Target, a Bro-N domain-containing protein: MTKKESIQLFEQKQVRSLWDDAAHEKWYFSVVDVILFLTGQETYQGARNYWKVLKSRLLKEGNETVTNCNRLKLQAQDGKMRMTDVADTEQLFRVIQSVPSKKAEPFKLWLAKVGR

Starting binder, a 70-residue minibinder: SEEERRRIRAELRAAQQALVFAMIASLRTLIRLDDDPGVSDEEALRTIEGAIAMLNGMMRRIEELKRMLQ

Co-folded model of the target and the binder:
């Protein structure tokens, strides 16, 4: 097995990531971790609820990126492995665009240009 | 050499992860500025410009590493 969970110091420690060496040679990131980090939800459960609502909205809009998100087992805070939604970089980029922010709008527009 | 290519692939893998984390961190900083009434639109724009410059540098490095593997 070549999959491994990567944990980095500082800000990177807050977002679980996994390198898929066997199939695609790319990074996957826990979507809920990113949402917790970006939105400042007080709890992990709050971030899960935020993602549930956002995912439902994106699916209703016909977003193929969200429909193709994988679920992988990642280690939770209690040490148990649990299935969680993960996104590659392109999928994560689409999720990030859906988080509202007035002052970040020019940055999000720039991201849309380079994400291609 | 095979050893050199292996080192370059490892650096590329780490650089790709670092780019994503830098983008997420930049976005978090900017989202938090929405809640700070003391931050002007001009200050927010300068923050955005700095983030873009940093990310462009990281992307240039990733492209260099990809070329070295061709």
């Amino acid at each position: 097995m070549t999959k491994k969970e990567s944990i980095q110091l500082f800000e990177q420690k807050q977002v679980r990531s996994l390198w898929d060496d066997a199939a695609h040679e790319k990074w996957y990131f826990s979507v809920v971790d990113v949402i917790l980090f970006l939105t400042g939800q007080e709890t992990y459960q709050g971030a899960r609820n935020y993602w549930k609502v956002l995912k439902s909205r994106l699916l209703k809009e016909g977003n193929e990126t969200v429909t193709n998100c994988n679920r992988l087992k990642l280690q939770a805070q209690d040490g148990k492995m649990r299935m969680t939604d993960v996104a590659d970089t392109e999928q994560l980029f689409r999720v990030i665009q859906s988080v509202p922010s007035k002052k970040a709008e020019p940055f999000k527009l720039w991201l849309a240009k380079v994400g291609r | 050499s095979e050893e050199e290519r292996r080192r370059i692939r490892a650096e590329l893998r780490a650089a790709q992860q670092a780019l994503v984390f830098a983008m997420i961190a930049s976005l978090r900083t900017l989202i938090r500025l929405d809640d700070d009434p003391g931050v002007s639109d001009e200050e927010a724009l300068r923050t955005i410009e700095g983030a873009i410059a940093m990310l462009n540098g990281m992307m240039r490095r990733i492209e260099e590493l990809k070329r070295m593997l061709q």

The binder lays two helices across a largely hydrophobic site. Helix 1 runs from the target's strand residues Trp19, Trp27 and Phe29, past Phe37 and Leu38, to a polar loop spanning Ser101 to Lys103. Helix 2 covers target Pro106, Phe107 and Trp110.

Nothing here is assayed: structures and effects on binding are all model predictions. Mutations are always in the binder, and each mutant is compared with the parent sequence, the best design so far.

## Mutant 1

Asn56, on helix 2, only grazes target Trp110. What does Asn56 to Glu do?

Result: Computed binding is about the same, so the parent sequence stays. Glu56 packs against Trp110 and hydrogen-bonds to it, to no evident benefit.

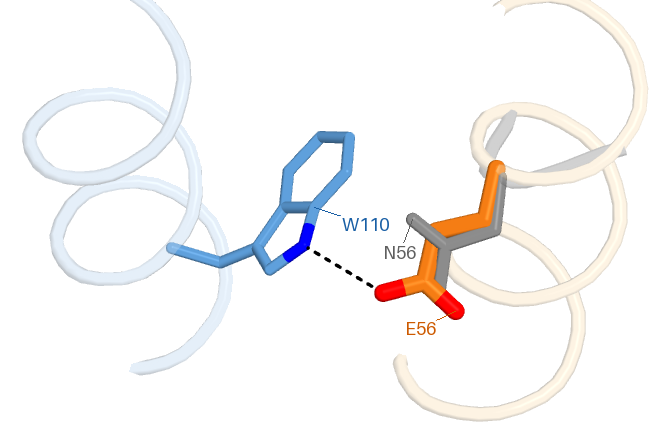
Asn56 to Glu beside target Trp110, with the old side chain gray, the new one orange and the target blue. Each close-up shows one of several predicted models, with close polar atoms joined by dashes; a bond that most other predictions lack is treated as absent in the text.

## Mutant 2

Ile31, on helix 1, touches target Leu38 and Ser101. How does Ile31 to Met fare?

Result: It ranks about level and is not kept. Met31 holds Leu38 and swaps Ser101 for target Val99, perhaps an even trade.

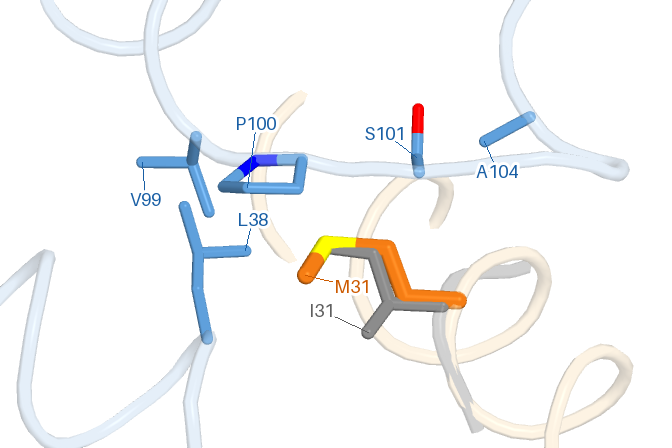
Ile31 to Met near target Leu38, Val99 and Ser101.

## Mutant 3

Phe21, on helix 1, rests against target Gln8, Gln12, Val15 and Phe29. What follows from Phe21 to Asp?

Result: The mutant ranks far worse and is dropped. The model cannot place it reliably, but burying a charge against Val15 and Phe29 is probably costly.

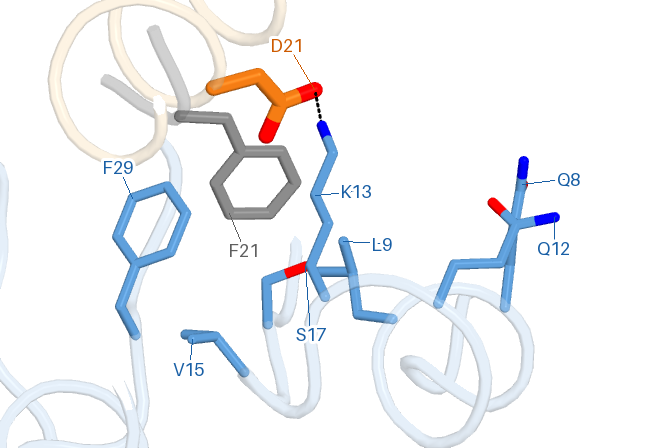
Phe21 to Asp near target Gln8, Gln12, Val15 and Phe29.

## Mutant 4

Arg13, on helix 1, lies against target Trp19 and Trp27, near the like-charged Lys4. What if Arg13 to Ile accompanies Phe21 to Asp?

Result: Computed binding goes down, though less than with Asp21 alone, and neither mutation is kept. Ile13 retains both tryptophans, while binder Asp21 touches target Phe10. Removing the repulsion from Lys4 may soften the loss.

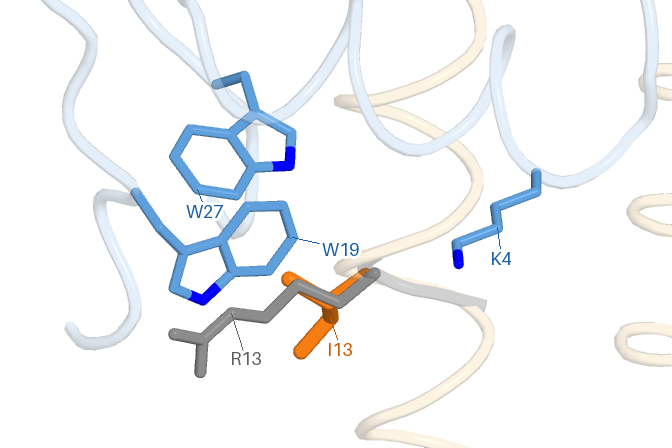
Arg13 to Ile near target Lys4, Trp19 and Trp27.

## Mutant 5

Asp34, ending helix 1, hydrogen-bonds to target Ser101 and the backbone of Lys102 and Lys103. What does Asp34 to Leu do?

Result: It is predicted to weaken binding greatly and is discarded. Leu34 touches only Lys103. Its side chain cannot accept hydrogen bonds, so the binder likely loses its anchor on this loop.

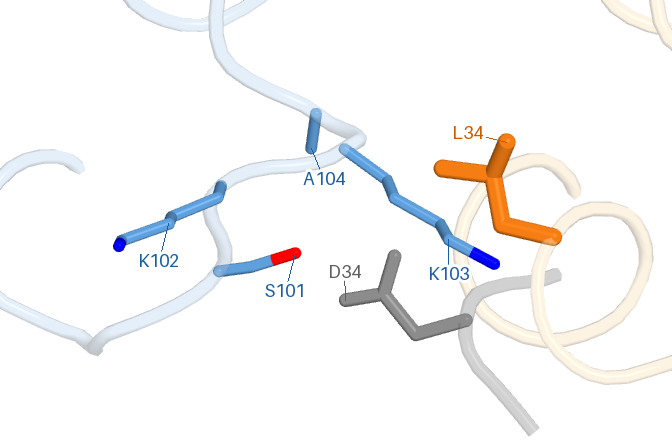
Asp34 to Leu beside target Ser101 through Ala104.

## Mutant 6

Arg13 meets the target's strand tryptophans, Leu30 on helix 1 meets target Ala104 and Phe107, and Ile52 on helix 2 meets Phe107 and Trp110. How do Arg13 to Leu, Leu30 to Phe and Ile52 to Arg fare together?

Result: They rank worse and are dropped. Phe30 and Arg52 keep the same partners, but Leu13 stops packing against Trp27, and helix 2 loses contacts with target Lys103 and Pro106. Added bulk may shift that helix, though no single mutation can be blamed.

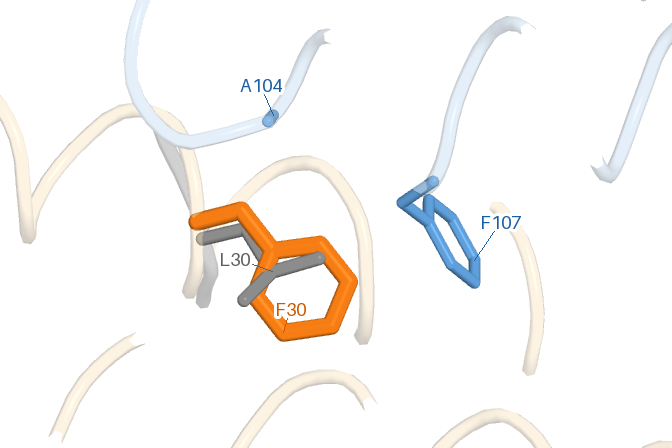
Leu30 to Phe beside target Ala104 and Phe107.

## Mutant 7

Arg28, on helix 1, forms a salt bridge with target Glu11 and a hydrogen bond to the Phe37 backbone, while Arg13 and Ile52 cover target aromatics. What about Arg13 to Asn, Arg28 to Asn and Ile52 to Asn?

Result: Computed binding falls sharply, and the parent sequence stays. No trustworthy complex emerges; short, polar asparagines plausibly give up too much packing at once.

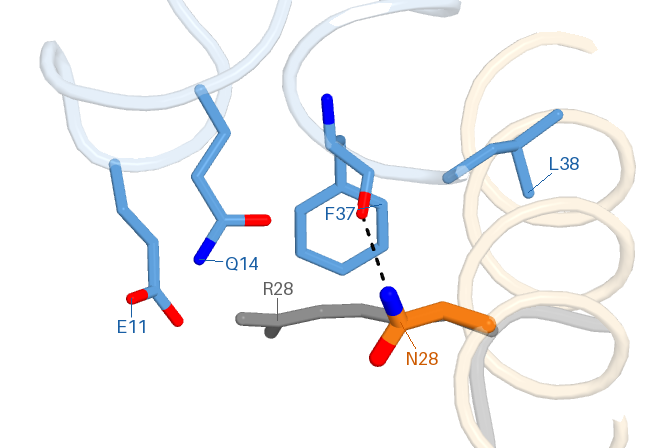
Arg28 to Asn near target Glu11, Phe37 and Leu38.

## Mutant 8

Ala10, on helix 1, has no lasting target contact, while Phe21 covers the patch around target Val15. What do Ala10 to Arg and Phe21 to Leu do?

Result: The ranking hardly moves, and neither is kept. Arg10 finds no partner. Leu21 loses the target glutamines but holds Val15 and Phe29, suggesting that a ring is optional here.

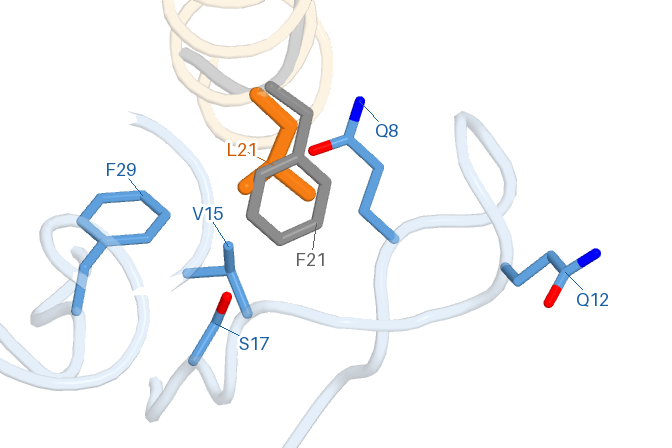
Phe21 to Leu near target Gln8, Gln12, Val15 and Phe29.

## Mutant 9

Met23, on helix 1, touches only target Leu111. What happens when Met23 to Val joins Phe21 to Leu?

Result: The pair is predicted to strengthen binding and enters the parent sequence. Leu21 touches just target Val15, but Val23 meets target Phe93, Phe107 and Leu111, and binder Val20 gains Phe93. Compact valine may seat the helix more snugly, although it is never tested alone.

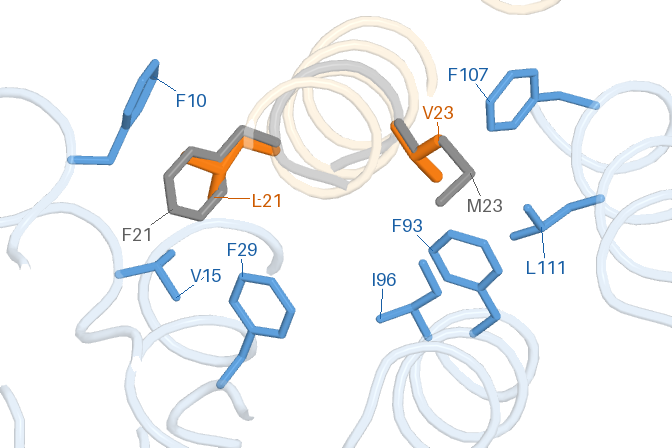
Phe21 to Leu and Met23 to Val near target Val15, Phe93, Phe107 and Leu111.

## Mutant 10

Val23 sits in that cluster, and its neighbour Ile24 contacts target Val34, Phe37 and Leu38. How do Val23 to Met and Ile24 to Leu compare?

Result: They rank about the same and are not kept. Met23 adds target Ile96 and Leu24 adds Leu92, while binder Val20 loses Phe93. More than one hydrophobic combination apparently fits.

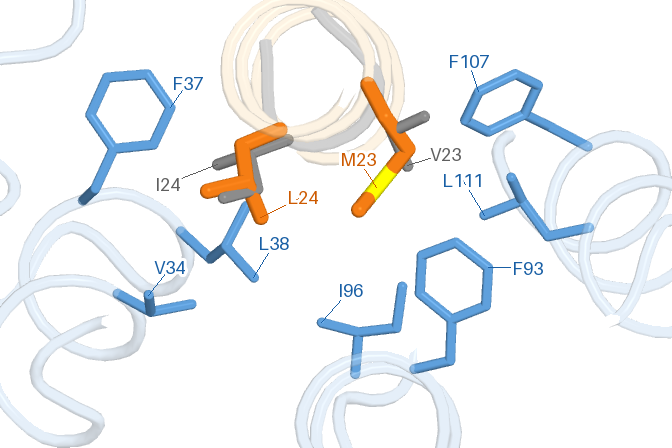
Val23 to Met and Ile24 to Leu near target Phe37, Leu38, Phe93 and Ile96.

## Mutant 11

Leu21 touches target Val15, and Met59 on helix 2 touches target Trp110 and Val114. What follows from Leu21 to Val and Met59 to Trp?

Result: Computed binding holds steady, and the parent sequence stays. Val21 makes no stable contact and Trp59 merely brushes Val114. A new hydrogen bond from binder Asn56 to Trp110 may compensate.

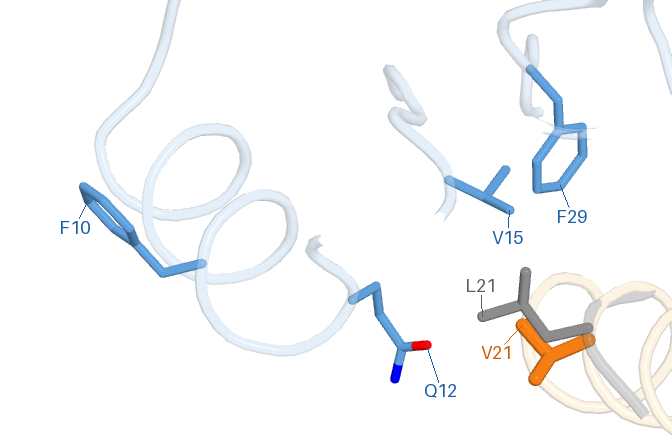
Leu21 to Val near target Val15 and Phe29.

## Mutant 12

Leu19, on helix 1, has no regular partner on the target. What does Leu19 to Tyr do?

Result: Computed binding goes up, and Tyr19 is carried forward. Its ring packs against target Phe93, probably extending the hydrophobic interface. Elsewhere helix 1 gains contacts, while binder Met59 loses its own.

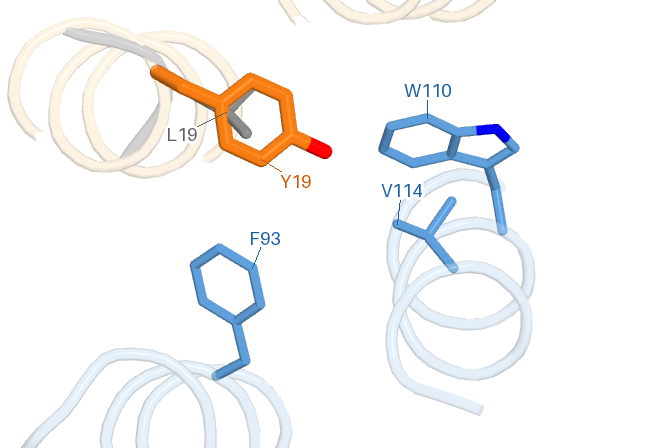
Leu19 to Tyr near target Phe93, Trp110 and Val114.

## Mutant 13

Arg13 still lies against target Trp19 and Trp27, and Asp36, in the binder's loop, has no settled contact. What about Arg13 to His with Asp36 to Asn?

Result: Little change is predicted, and neither is kept. His13 retains Trp19 and the backbone hydrogen bond to Trp27, which may suffice; Asn36 only skims target Lys103.

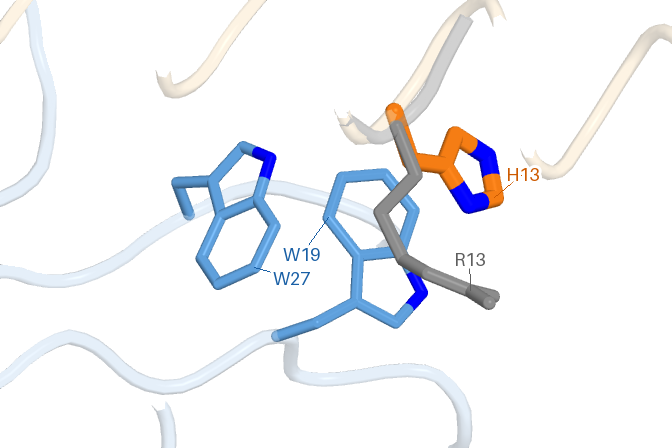
Arg13 to His beside target Trp19 and Trp27.

## Mutant 14

Tyr19 rests on target Phe93, and Ala44 on helix 2 touches target Lys103. How do Tyr19 to Pro and Ala44 to Tyr fare?

Result: They are predicted to weaken binding and are dropped, even though Tyr44 adds a hydrogen bond to the backbone of target Ala104. Pro19 loses Phe93 and may distort helix 1, a likely cause that this pair cannot isolate.

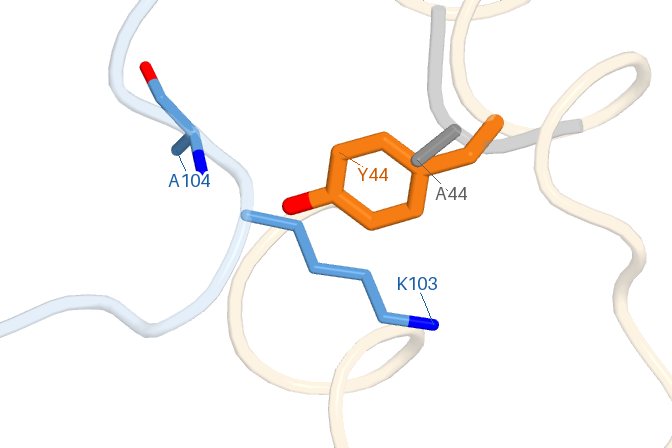
Ala44 to Tyr beside target Lys103 and Ala104.

## Mutant 15

Ser40, in the binder's loop, grazes target Lys103, which Ala44 also contacts. What do Ser40 to Glu and Ala44 to Leu do?

Result: The mutant ranks level and is set aside. Leu44 keeps Lys103, while Glu40 forms no lasting contact despite its complementary charge.

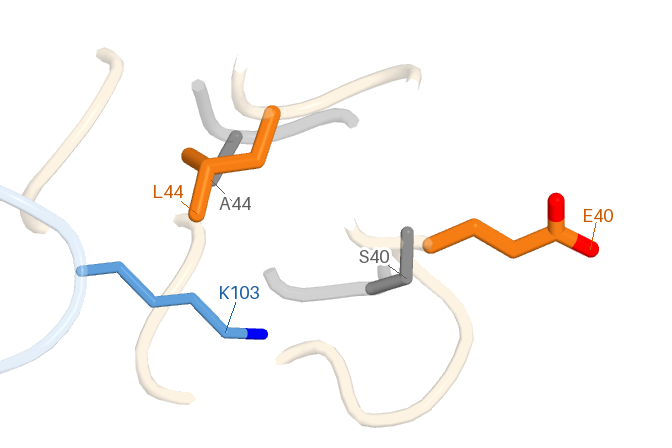
Ser40 to Glu and Ala44 to Leu near target Lys103.

## Mutant 16

Leu21 now touches target Val15 and Phe29. Leu33, on helix 1, brushes target Lys103, as Asn56 does Trp110. What happens with Leu21 to Phe, Leu33 to Ala and Asn56 to Glu?

Result: The mutant ranks better and becomes the parent sequence. All three positions keep much the same contacts. Elsewhere, binder Leu45 gains target Pro106 and Met59 regains Trp110, but other contacts disappear, leaving the improvement without a clear explanation.

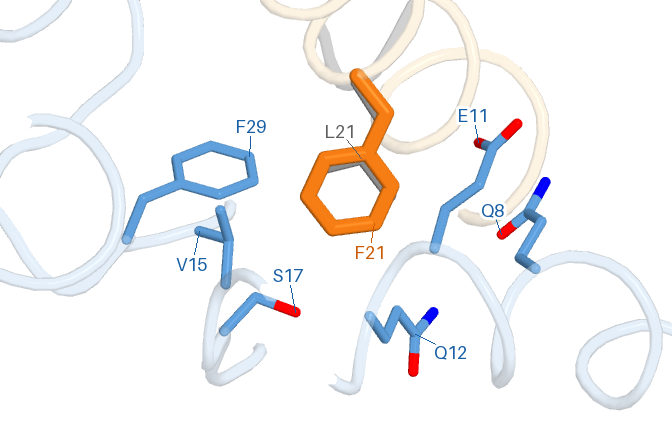
Leu21 to Phe near target Val15 and Phe29.

## Mutant 17

Leu45, on helix 2, leans on target Pro106. What does Leu45 to Phe do?

Result: Computed binding is about unchanged, and Leu45 stays. Phe45 loses the contact, suggesting it contributes little.

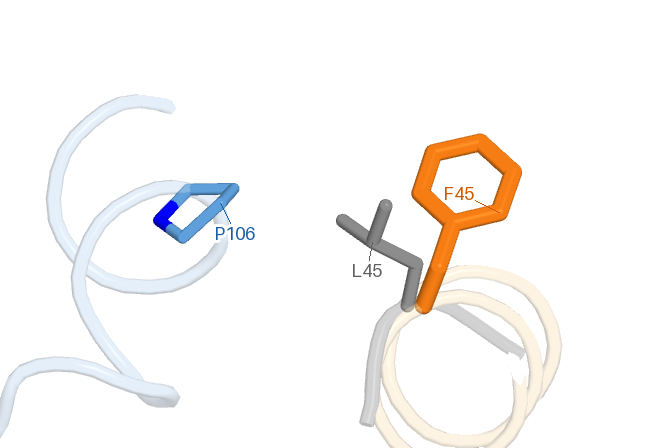
Leu45 to Phe near target Pro106.

## Mutant 18

Val23 sits among target Phe93, Phe107 and Leu111. How does Val23 to Arg fare?

Result: It ranks worse and is dropped. Arg23 hydrogen-bonds to the backbone of target Arg116 but loses Phe107. That bond probably cannot repay the cost of placing a charge among hydrophobic residues.

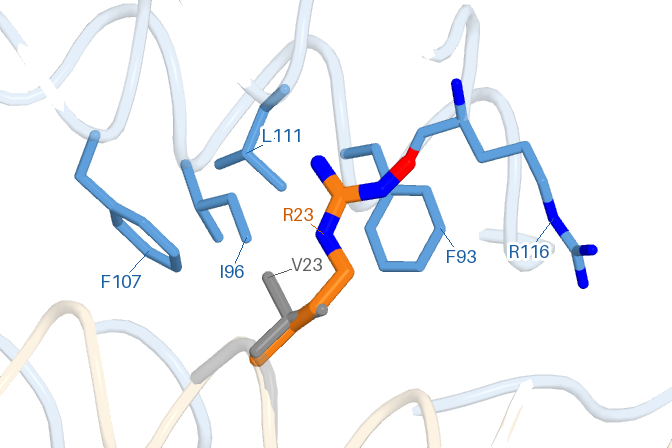
Val23 to Arg near target Phe93, Phe107, Leu111 and Arg116.

## What the predictions favor

The best design is mutant 16: SEEERRRIRAELRAAQQAYVFAVIASLRTLIRADDDPGVSDEEALRTIEGAIAMLEGMMRRIEELKRMLQ

It ranks far better than the start and carries Leu19 to Tyr, Met23 to Val, Leu33 to Ala and Asn56 to Glu.

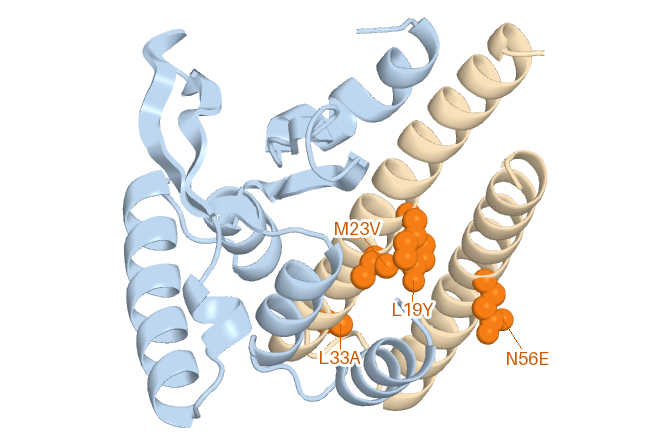
The final complex, with the target pale blue, the binder pale orange and side chains that differ from the start as orange spheres.

The predictions favor a hydrophobic face on helix 1, where Val20, Val23, Ile24, Leu27 and Leu30 cover target Phe29, Phe37, Leu38, Phe93 and Phe107. They prefer tyrosine at binder position 19, against Phe93, and nonpolar side chains at 21 and 23, with some freedom in size. On helix 2, Ile48, Ile52 and Leu55 cover the target's Phe107 and Trp110 patch.

Polar groups secure the edges: binder Asp34 hydrogen-bonds to the target's Ser101 loop, and Arg28 to the Phe37 backbone. Binder positions 31, 45 and 56 appear more tolerant. The models argue against charge at 21 or 23, a hydrophobic replacement for Asp34 and, less certainly, proline within helix 1 or polar residues at 52.